# Antibody Fv variants against Tetrasphaera arsenate reductase

The target was arsenate reductase from Tetrasphaera: MSETTILHNPRCSTSRAALEKADALGSDVAIRDYLKEPLTEQELRHLVAILQDPVEDLVRRDPHFLELGLDVEHVDDAESVIATLLAHPKLLQRPILIRDGVAIIGRPKERVAAFLKGDVHAE

The starting Fv, with its heavy and light chains each numbered sequentially, was: VH: QVQLVQSGAEVKKPGASVKVSCKGSGYTFTDYFMHWVRQAPGQRLEWIGEISPRNLLIYYNQKFKGRVTLTVDISASTAYMELSSLRSEDTAVYYCARAVPPGDMPRDMAVWGQGTLVTVSS VL: DVVMTQSPLSLPVTPGEPASISCRSSQSIKNLFGLKLFNWYLQKPGQSPQLLIYGISNRASGVPDRFSGSGSGTDFTLKISRVEAEDVGVYYCMQGYHDPPTFGQGTKVEIK

Computed backbone of the complex, before any changes:
């Protein structure tokens, strides 16, 4: 039985909803609070490699992004996304669900339930 | 049916460059990392670097950084390794190797090419 | 670089008998999102390396169940429960967790 890793921000309602859904389904999960324990370069390289979504979607383009003076060139390919998230862990899109070499962004919320119920290649 | 077929042996002088090709067949080329590994005579295997054809993510062993360039031609399902400023200690068999399916084992080299002997001599 | 040290470096074996190869890393090998980046490869005479064991203990496709891997942290072991003539070659451990990935020196297994 494969364990699902959830990259989690406790201050994010969508991220909390993913944990609530996993609990309701009885899913075997490991929680990574990525702000307390930031992803390493190796972990980010792996995440980018297995993500089902466009790599640029990993970076939140919110007011914090703008305050840092970042722009499209900081998210236009895998290398720039990794560099941006190494420097600025708060910009990681969340939740991220990882199981059996597949990763998704848990947005919208219904993707989370489908992923948790599916097999290795849920999409 | 999955195969990695490498270009033929090369003899080079010190200071030259070599470009080894590795053509993949029997699988979706963009789904798998390609690795390069070498083995000098009587020596252990030595990892050179990796490249993802999907998103062009590249990582080099720092020992070779500045001398090695990894590229892919997706339309030809072919990976390339170019090593410049060759020295006699670069004499080795160079392998390409494909990882297992994406996700679980990014550095689990399940499928290997036949190897390309590169000899560097005066 | 993380140094991988194999023992023994030469292992003459009698067919039908068990064999064991140890590999020790100079640094602990940790998980990457639950993935254990430690492998064993076999290079038979005149051939390219082949993946034997991945994730410390998982047999690659087509690998007989007489091969098993175990270990954690810095100490890892490959066991062959009953050696066969086709098992001759050089066995390499590899760690993929620390950059760069590194291989052991190899253990040459021969029929005596």
């Amino acid at each position: 039985m494969s364990e699902t890793t959830i990259l989690h921000n406790p201050r994010c309602s969508t991220s909390r909803a993913a944990l609530e859904k996993a609990d309701a389904l009885g899913s075997d999960v490991a929680i990574r609070d990525y702000l307390k324990e930031p992803l390493t370069e190796q972990e980010l390289r792996h995440l980018v490699a297995i993500l089902q979504d466009p790599v640029e979607d990993l970076v939140r383009r919110d007011p914090h992004f703008l305050e840092l003076g970042l722009d499209v060139e900081h998210v236009d390919d895998a290398e720039s996304v990794i560099a941006t998230l190494l420097a600025h862990p708060k910009l990681l899109q969340r939740p991220i669900l990882i199981r059996d070499g597949v990763a998704i962004i848990g947005r919208p919320k219904e993707r989370v339930a489908a992923f948790l119920k599916g097999d290795v290649h849920a999409e | 049916q999955v195969q990695l077929v490498q270009s033929g042996a090369e003899v080079k002088k010190p200071g030259a460059s070599v470009k080894v090709s590795c053509k993949g067949s029997g699988y979706t080329f963009t789904d798998y990392f390609m690795h390069w590994v070498r083995q000098a005579p009587g020596q252990r295997l030595e990892w050179i670097g990796e490249i993802s054809p999907r998103n062009l993510l590249i990582y080099y062993n720092q020992k070779f950084k500045g001398r090695v360039t990894l590229t892919v031609d997706i339309s030809a399902s072919t990976a390339y390794m170019e090593l410049s400023s060759l020295r006699s200690e670069d004499t080795a068999v160079y392998y390409c190797a494909r990882a297992v399916p994406p996700g679980d084992m990014p550095r689990d080299m399940a499928v290997w090419g036949q190897g390309t002997l590169v000899t560097v001599s005066s | 670089d993380v140094v991988m040290t194999q023992s023994p470096l030469s292992l003459p074996v009698t067919p039908g008998e068990p064999a064991s190869i140890s590999c020790r890393s100079s640094q602990s090998i940790k998980n990457l999102f639950g993935l254990k980046l430690f492998n064993w490869y076999l290079q038979k005479p005149g051939q390219s390396p082949q993946l034997l064991i991945y994730g410390i203990s998982n047999r690659a496709s087509g690998v007989p169940d007489r091969f098993s891997g175990s270990g954690s942290g810095t100490d890892f072991t490959l066991k062959i429960s009953r050696v066969e003539a086709e098992d001759v070659g050089v066995y390499y451990c590899m760690q993929g967790y620390h950059d760069p990935p590194t291989f052991g020196q190899g253990t040459k297994v021969e029929i005596k």

All structures and changes in binding described here were predicted by computation, and none was measured.

Design 1. Changing heavy proline 102 to alanine decreased predicted affinity. This CDR-H3 proline had no steady contact with the target, and the variant could not be placed reliably, so contacts do not explain the loss. The rigid ring may have helped shape the loop.

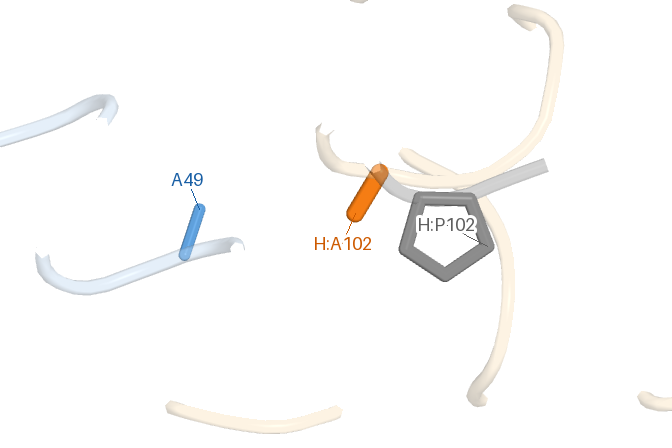
Heavy proline 102 to alanine near target Ala49, with the old side chain in gray, the new one in orange and the target in blue. The close-ups each come from a single predicted structure, whose polar contacts are dashed; the text goes by what most predictions agree on, which may be fewer bonds.

Design 2. With heavy glycine 103 to tyrosine and heavy arginine 107 to aspartate, the modelled interaction got much weaker than in the starting design. In CDR-H3, Gly103 had grazed target Gly101, and Arg107 had grazed target Gln42. No dependable binding geometry emerged for the variant. Replacing a flexible glycine with a bulky ring, reversing a charge, or both may have disturbed the loop.

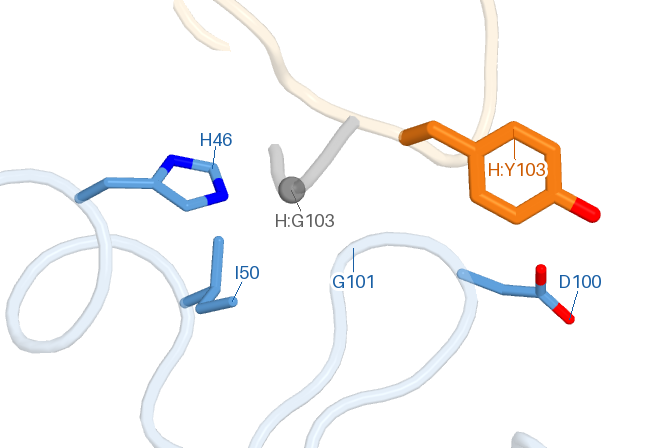
Heavy glycine 103 to tyrosine, with target His46, Ile50, Asp100 and Gly101.

Design 3. Heavy leucine 57 to tyrosine, together with light leucine 32 to isoleucine, scored above the starting design. In CDR-H2, Leu57 had rested against target Ile82, whereas the broader tyrosine ring covered a small hydrophobic patch of target Val48, Ala49 and Ala78. In CDR-L1, Ile32 kept the leucine's contacts with target Glu43 and His46 and added Gln42. The Fv also shifted, changing which of its residues met target His46, so neither substitution can take the credit alone. Both were carried forward.

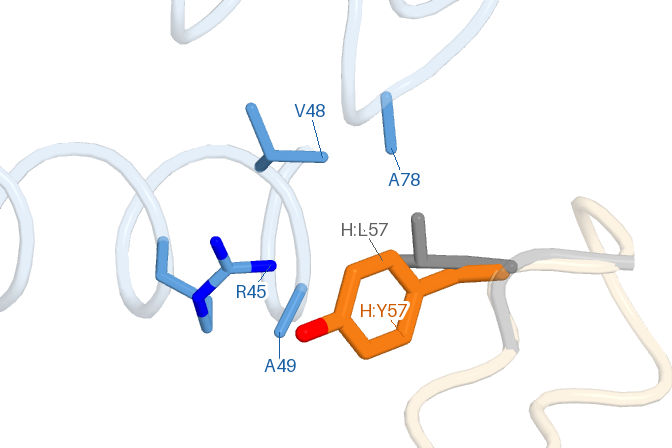
Heavy leucine 57 to tyrosine, with the old binder overlaid on the new pose beside target Arg45, Val48, Ala49 and Ala78.

Design 4. Light asparagine 31 to glutamate increased predicted affinity and was kept. Neither side chain at this CDR-L1 position made a lasting target contact, and light Phe33 lost its contact with target Leu47. The contacts therefore leave the gain unexplained, although an effect on loop conformation is possible.

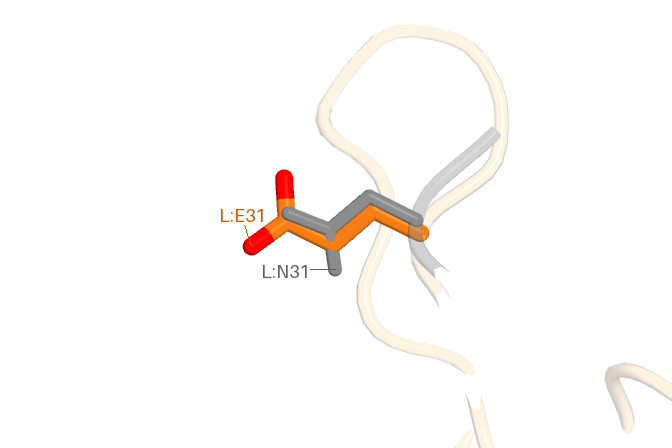
Light asparagine 31 to glutamate, with no target residue close enough to draw.

Design 5. The pairing of heavy arginine 107 to glycine and light leucine 37 to lysine was predicted to be harmful. Both original residues had only brushed target His46. Light Lys37 still did, heavy Gly107 had no steady contact, and light Phe33 gained packing against that histidine. These small changes give no clear cause, though glycine may have loosened CDR-H3. The pair was dropped.

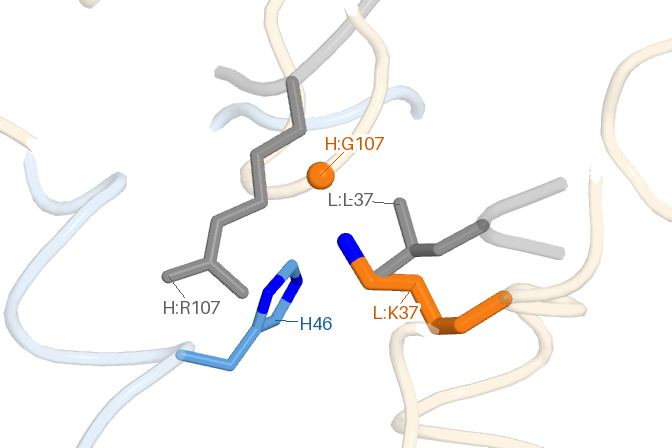
Light leucine 37 to lysine and heavy arginine 107 to glycine, with target His46.

Design 6. Heavy tyrosine 57 to tryptophan, combined with light tyrosine 97 to asparagine, scored far below the best design so far. Heavy Tyr57 had covered target Val48, Ala49 and Ala78, while light Tyr97 in CDR-L3 had lain against target Gln42. Two packing sites were thus altered at once. With no trustworthy model of the new complex, this design alone could not show which mattered more.

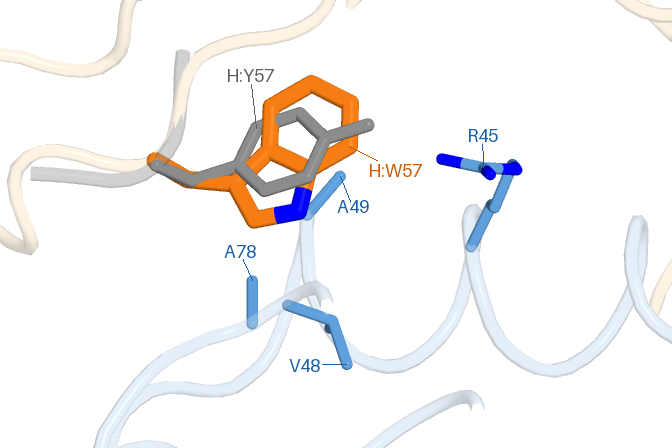
Heavy tyrosine 57 to tryptophan, with target Arg45, Val48, Ala49 and Ala78.

Design 7. Made alone, heavy tyrosine 57 to tryptophan weakened the modelled interaction. Tryptophan retained the contacts with target Val48, Ala49 and Ala78 and also reached Arg45, so touching more residues did not help. The larger ring may have fitted the patch less well, and tyrosine stayed. The loss was smaller than in design 6, suggesting that replacing light Tyr97 had added to the damage there.

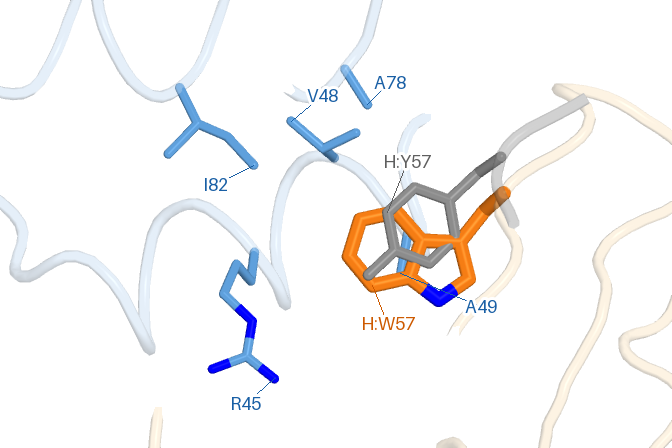
Heavy tyrosine 57 to tryptophan, with target Arg45, Val48, Ala49, Ala78 and Ile82.

Design 8. Predicted affinity increased with heavy serine 52 to asparagine. The CDR-H2 serine had no stable target contact, but the longer amide side chain formed a hydrogen bond to the backbone of target Ala49. Heavy Asn55 gained a bond to the same residue's backbone, and heavy Phe33 replaced heavy Pro106 against target Ile50. Asparagine probably supplied the reach needed to anchor the loop at the end of this target helix. It was carried forward.

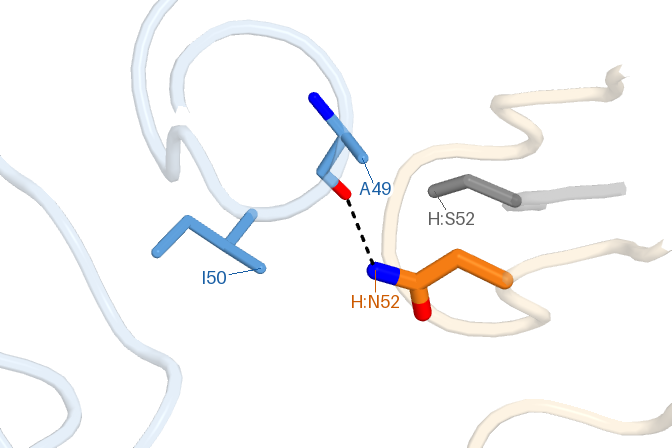
Heavy serine 52 to asparagine, with target Ala49 and Ile50.

Design 9. Light leucine 35 to lysine was expected to enhance affinity and was retained. The CDR-L1 leucine had skimmed target His46, while lysine had no consistent partner. Elsewhere, heavy Arg54 gained packing against target Gln52, and light Phe33 gained a backbone hydrogen bond to target Glu43. The benefit may have been indirect, or the positive charge may have suited an acidic target.

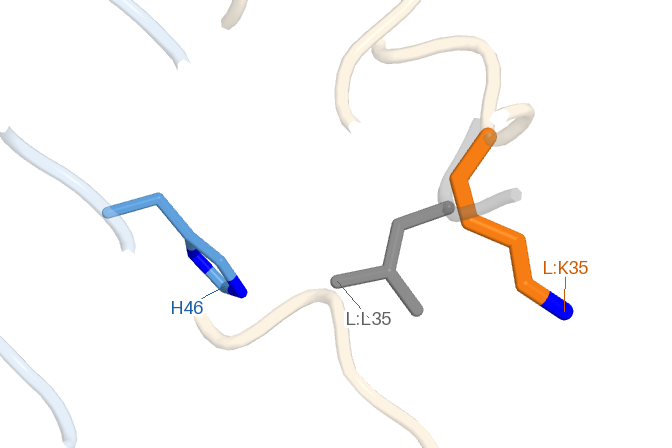
Light leucine 35 to lysine, with target His46.

Design 10. Heavy asparagine 55 to valine and light aspartate 99 to histidine together left predicted affinity about the same. Heavy Val55 traded hydrogen bonds to the backbone of target Ala49 and Leu51 for packing against Gln52. Light His99 lost the aspartate's salt bridge to target Arg45, which gained a hydrogen bond with heavy Tyr59. The new contacts may have offset the lost ones. Neither substitution was kept.

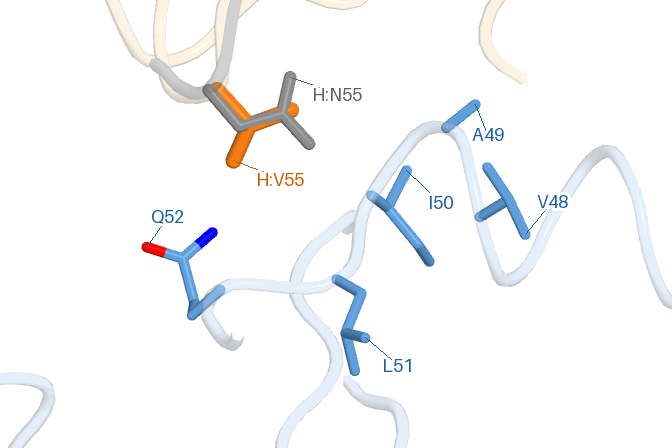
Heavy asparagine 55 to valine, with target Val48, Ala49, Ile50, Leu51 and Gln52.

Design 11. Heavy aspartate 104 to methionine scored about level with the best design so far. A backbone hydrogen bond from this CDR-H3 position to target His46 gave way to a glancing contact with target Asp100. New packing of heavy Tyr57 against target Ala78, and of heavy Pro106 against target Gly101, may have compensated. Methionine was not adopted.

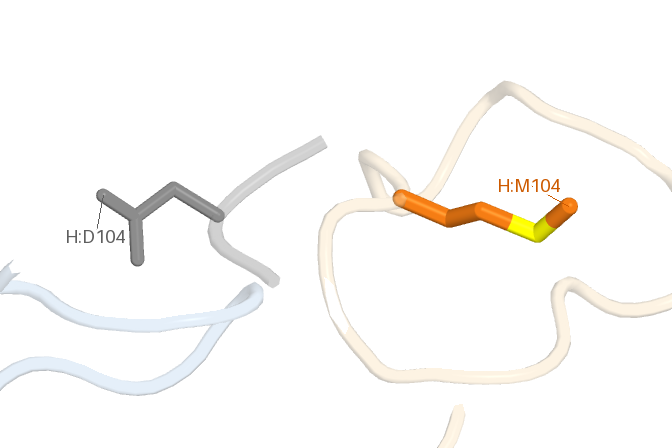
Heavy aspartate 104 to methionine, with the old binder overlaid on the new pose and no target residue near enough to draw.

Design 12. With heavy aspartate 104 to alanine and heavy proline 106 to arginine, the modelled interaction got stronger. Heavy Ala104 lost the backbone hydrogen bond to target His46. Where heavy Pro106 had simply packed against that histidine, arginine both packed against it and hydrogen-bonded to it, and also reached target Ala49. The pair made CDR-H3 more positive too, which may have been favorable near target Asp100. Neither substitution was tested alone, and both were carried forward.

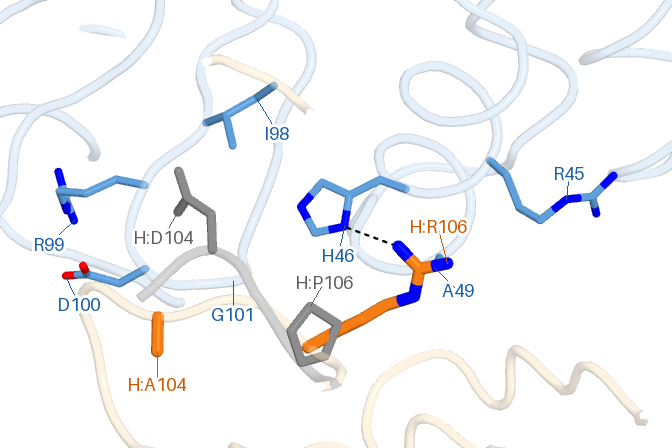
Heavy proline 106 to arginine and aspartate 104 to alanine, with target residues including Arg45, His46, Ala49 and Asp100.

Design 13. Heavy arginine 54 to tyrosine made little difference to predicted affinity. The CDR-H2 tyrosine preserved packing against target Gln52 and added His121, near the target's C terminus. The extra contact apparently offered no net benefit, and arginine remained.

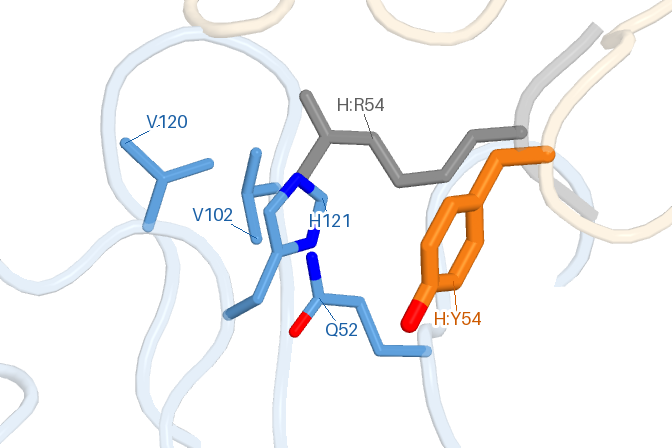
Heavy arginine 54 to tyrosine, with target Gln52, Val102, Val120 and His121.

Design 14. Light phenylalanine 38 to leucine was predicted to be harmless but brought no gain. Neither residue at this CDR-L1 position engaged the target steadily, and the smaller hydrophobic side chain presumably supported the loop adequately. Phenylalanine stayed.

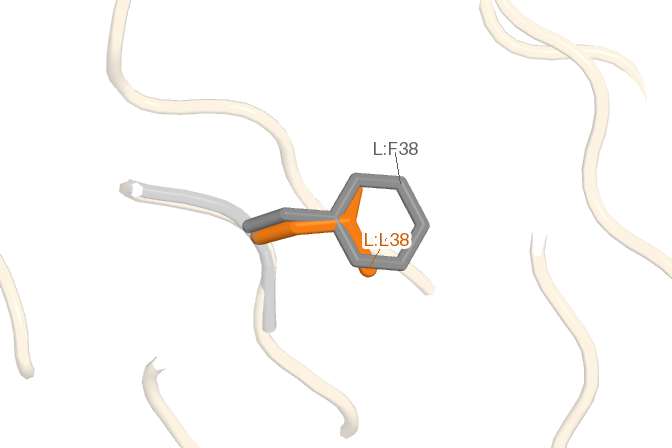
Light phenylalanine 38 to leucine, with no target residue within drawing distance.

Design 15. After light histidine 98 to tyrosine, the modelled interaction was essentially unchanged. Both rings made only marginal contact with target Gln42, suggesting that this CDR-L3 side chain contributed little. The substitution was set aside.

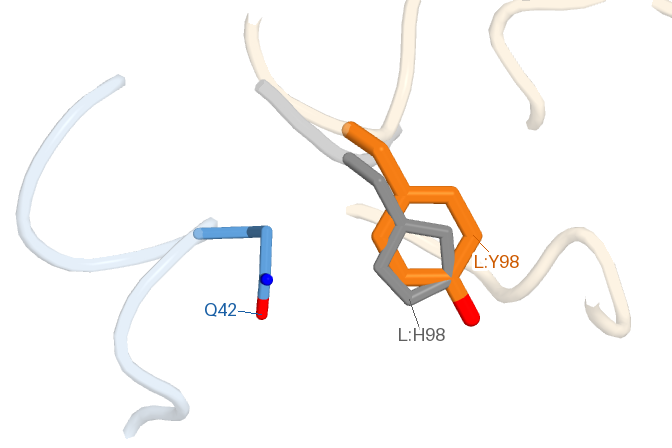
Light histidine 98 to tyrosine, with target Gln42.

Design 16. Heavy tyrosine 57 to valine was expected to reduce affinity and was not kept. Valine still touched target Val48 and Ala49, but the hydrogen bonds from light Phe33 to target Glu43 and from light Tyr97 to target Gln42 disappeared. New bonds from heavy Asn55 and Tyr59 to the target backbone, and a salt bridge from light Lys35 to target Asp100, did not make up the difference. The shorter side chain may have changed how the Fv sat on the helix.

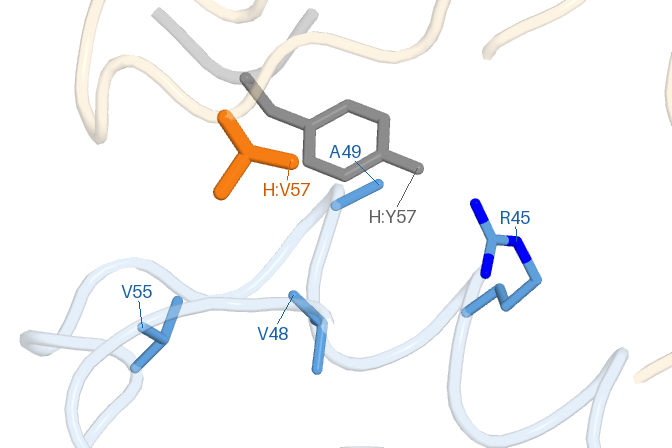
Heavy tyrosine 57 to valine, with target Arg45, Val48, Ala49 and Val55.

Design 17. Light proline 100 to alanine scored about the same as the best design so far and was not adopted. Neither residue at this CDR-L3 position held a target contact. Neighboring light Asp99 lost its salt bridge to target Arg45, which suggested, as in design 10, that the bridge was dispensable.

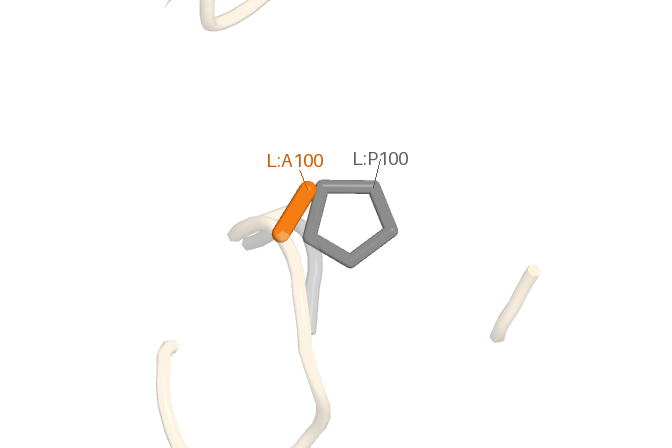
Light proline 100 to alanine, with no target residue close enough to show.

Design 12 was the best overall, with predicted affinity far above that of the start. It carried heavy Asn52, Tyr57, Ala104 and Arg106, and light Glu31, Ile32 and Lys35. Its sequence was: VH: QVQLVQSGAEVKKPGASVKVSCKGSGYTFTDYFMHWVRQAPGQRLEWIGEINPRNLYIYYNQKFKGRVTLTVDISASTAYMELSSLRSEDTAVYYCARAVPPGAMRRDMAVWGQGTLVTVSS VL: DVVMTQSPLSLPVTPGEPASISCRSSQSIKEIFGKKLFNWYLQKPGQSPQLLIYGISNRASGVPDRFSGSGSGTDFTLKISRVEAEDVGVYYCMQGYHDPPTFGQGTKVEIK

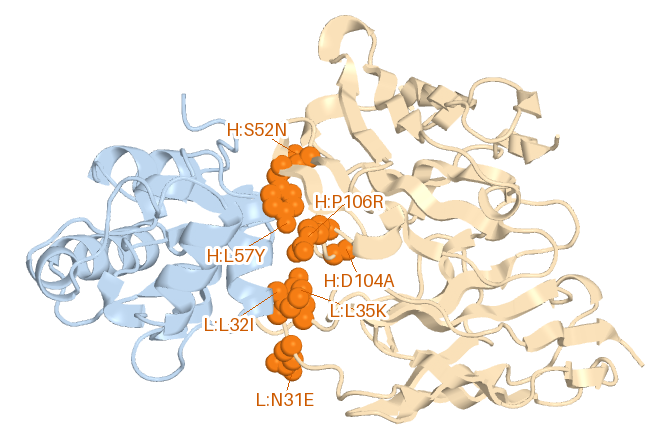
The whole final complex, with the target in pale blue, the binder in pale orange and the side chains that differ from the start as orange spheres.

The predictions favored a binder that gripped the target helix from Gln42 to Ile50 with both chains. In the confidently modelled final interface, heavy Phe33 and Tyr57 covered the hydrophobic stretch of target Val48, Ala49 and Ile50, while heavy Tyr59 lay against target Arg45. Heavy Asn52 and Asn55 bonded to the backbone at the helix end, and heavy Met105 and Arg106 met target His46. Light Ile32 and Tyr97 held the Gln42 end, and light Phe33 reached a hydrophobic patch of target Leu7, Leu39 and Ile98.

The clearest predicted preferences at the interface were an amide at heavy 52 and tyrosine at heavy 57, where both tryptophan and valine did worse. A long hydrogen-bonding arginine at heavy 106 was favored together with alanine at heavy 104, as was a branched hydrophobic isoleucine at light 32 together with heavy Tyr57. Light Glu31 and Lys35 helped without steady contacts of their own, whereas the salt bridge to target Arg45 appeared optional. The predictions argued against changing heavy Pro102 to alanine and, on the less certain evidence of paired substitutions, against replacing heavy Gly103, heavy Arg107, light Leu37 or light Tyr97.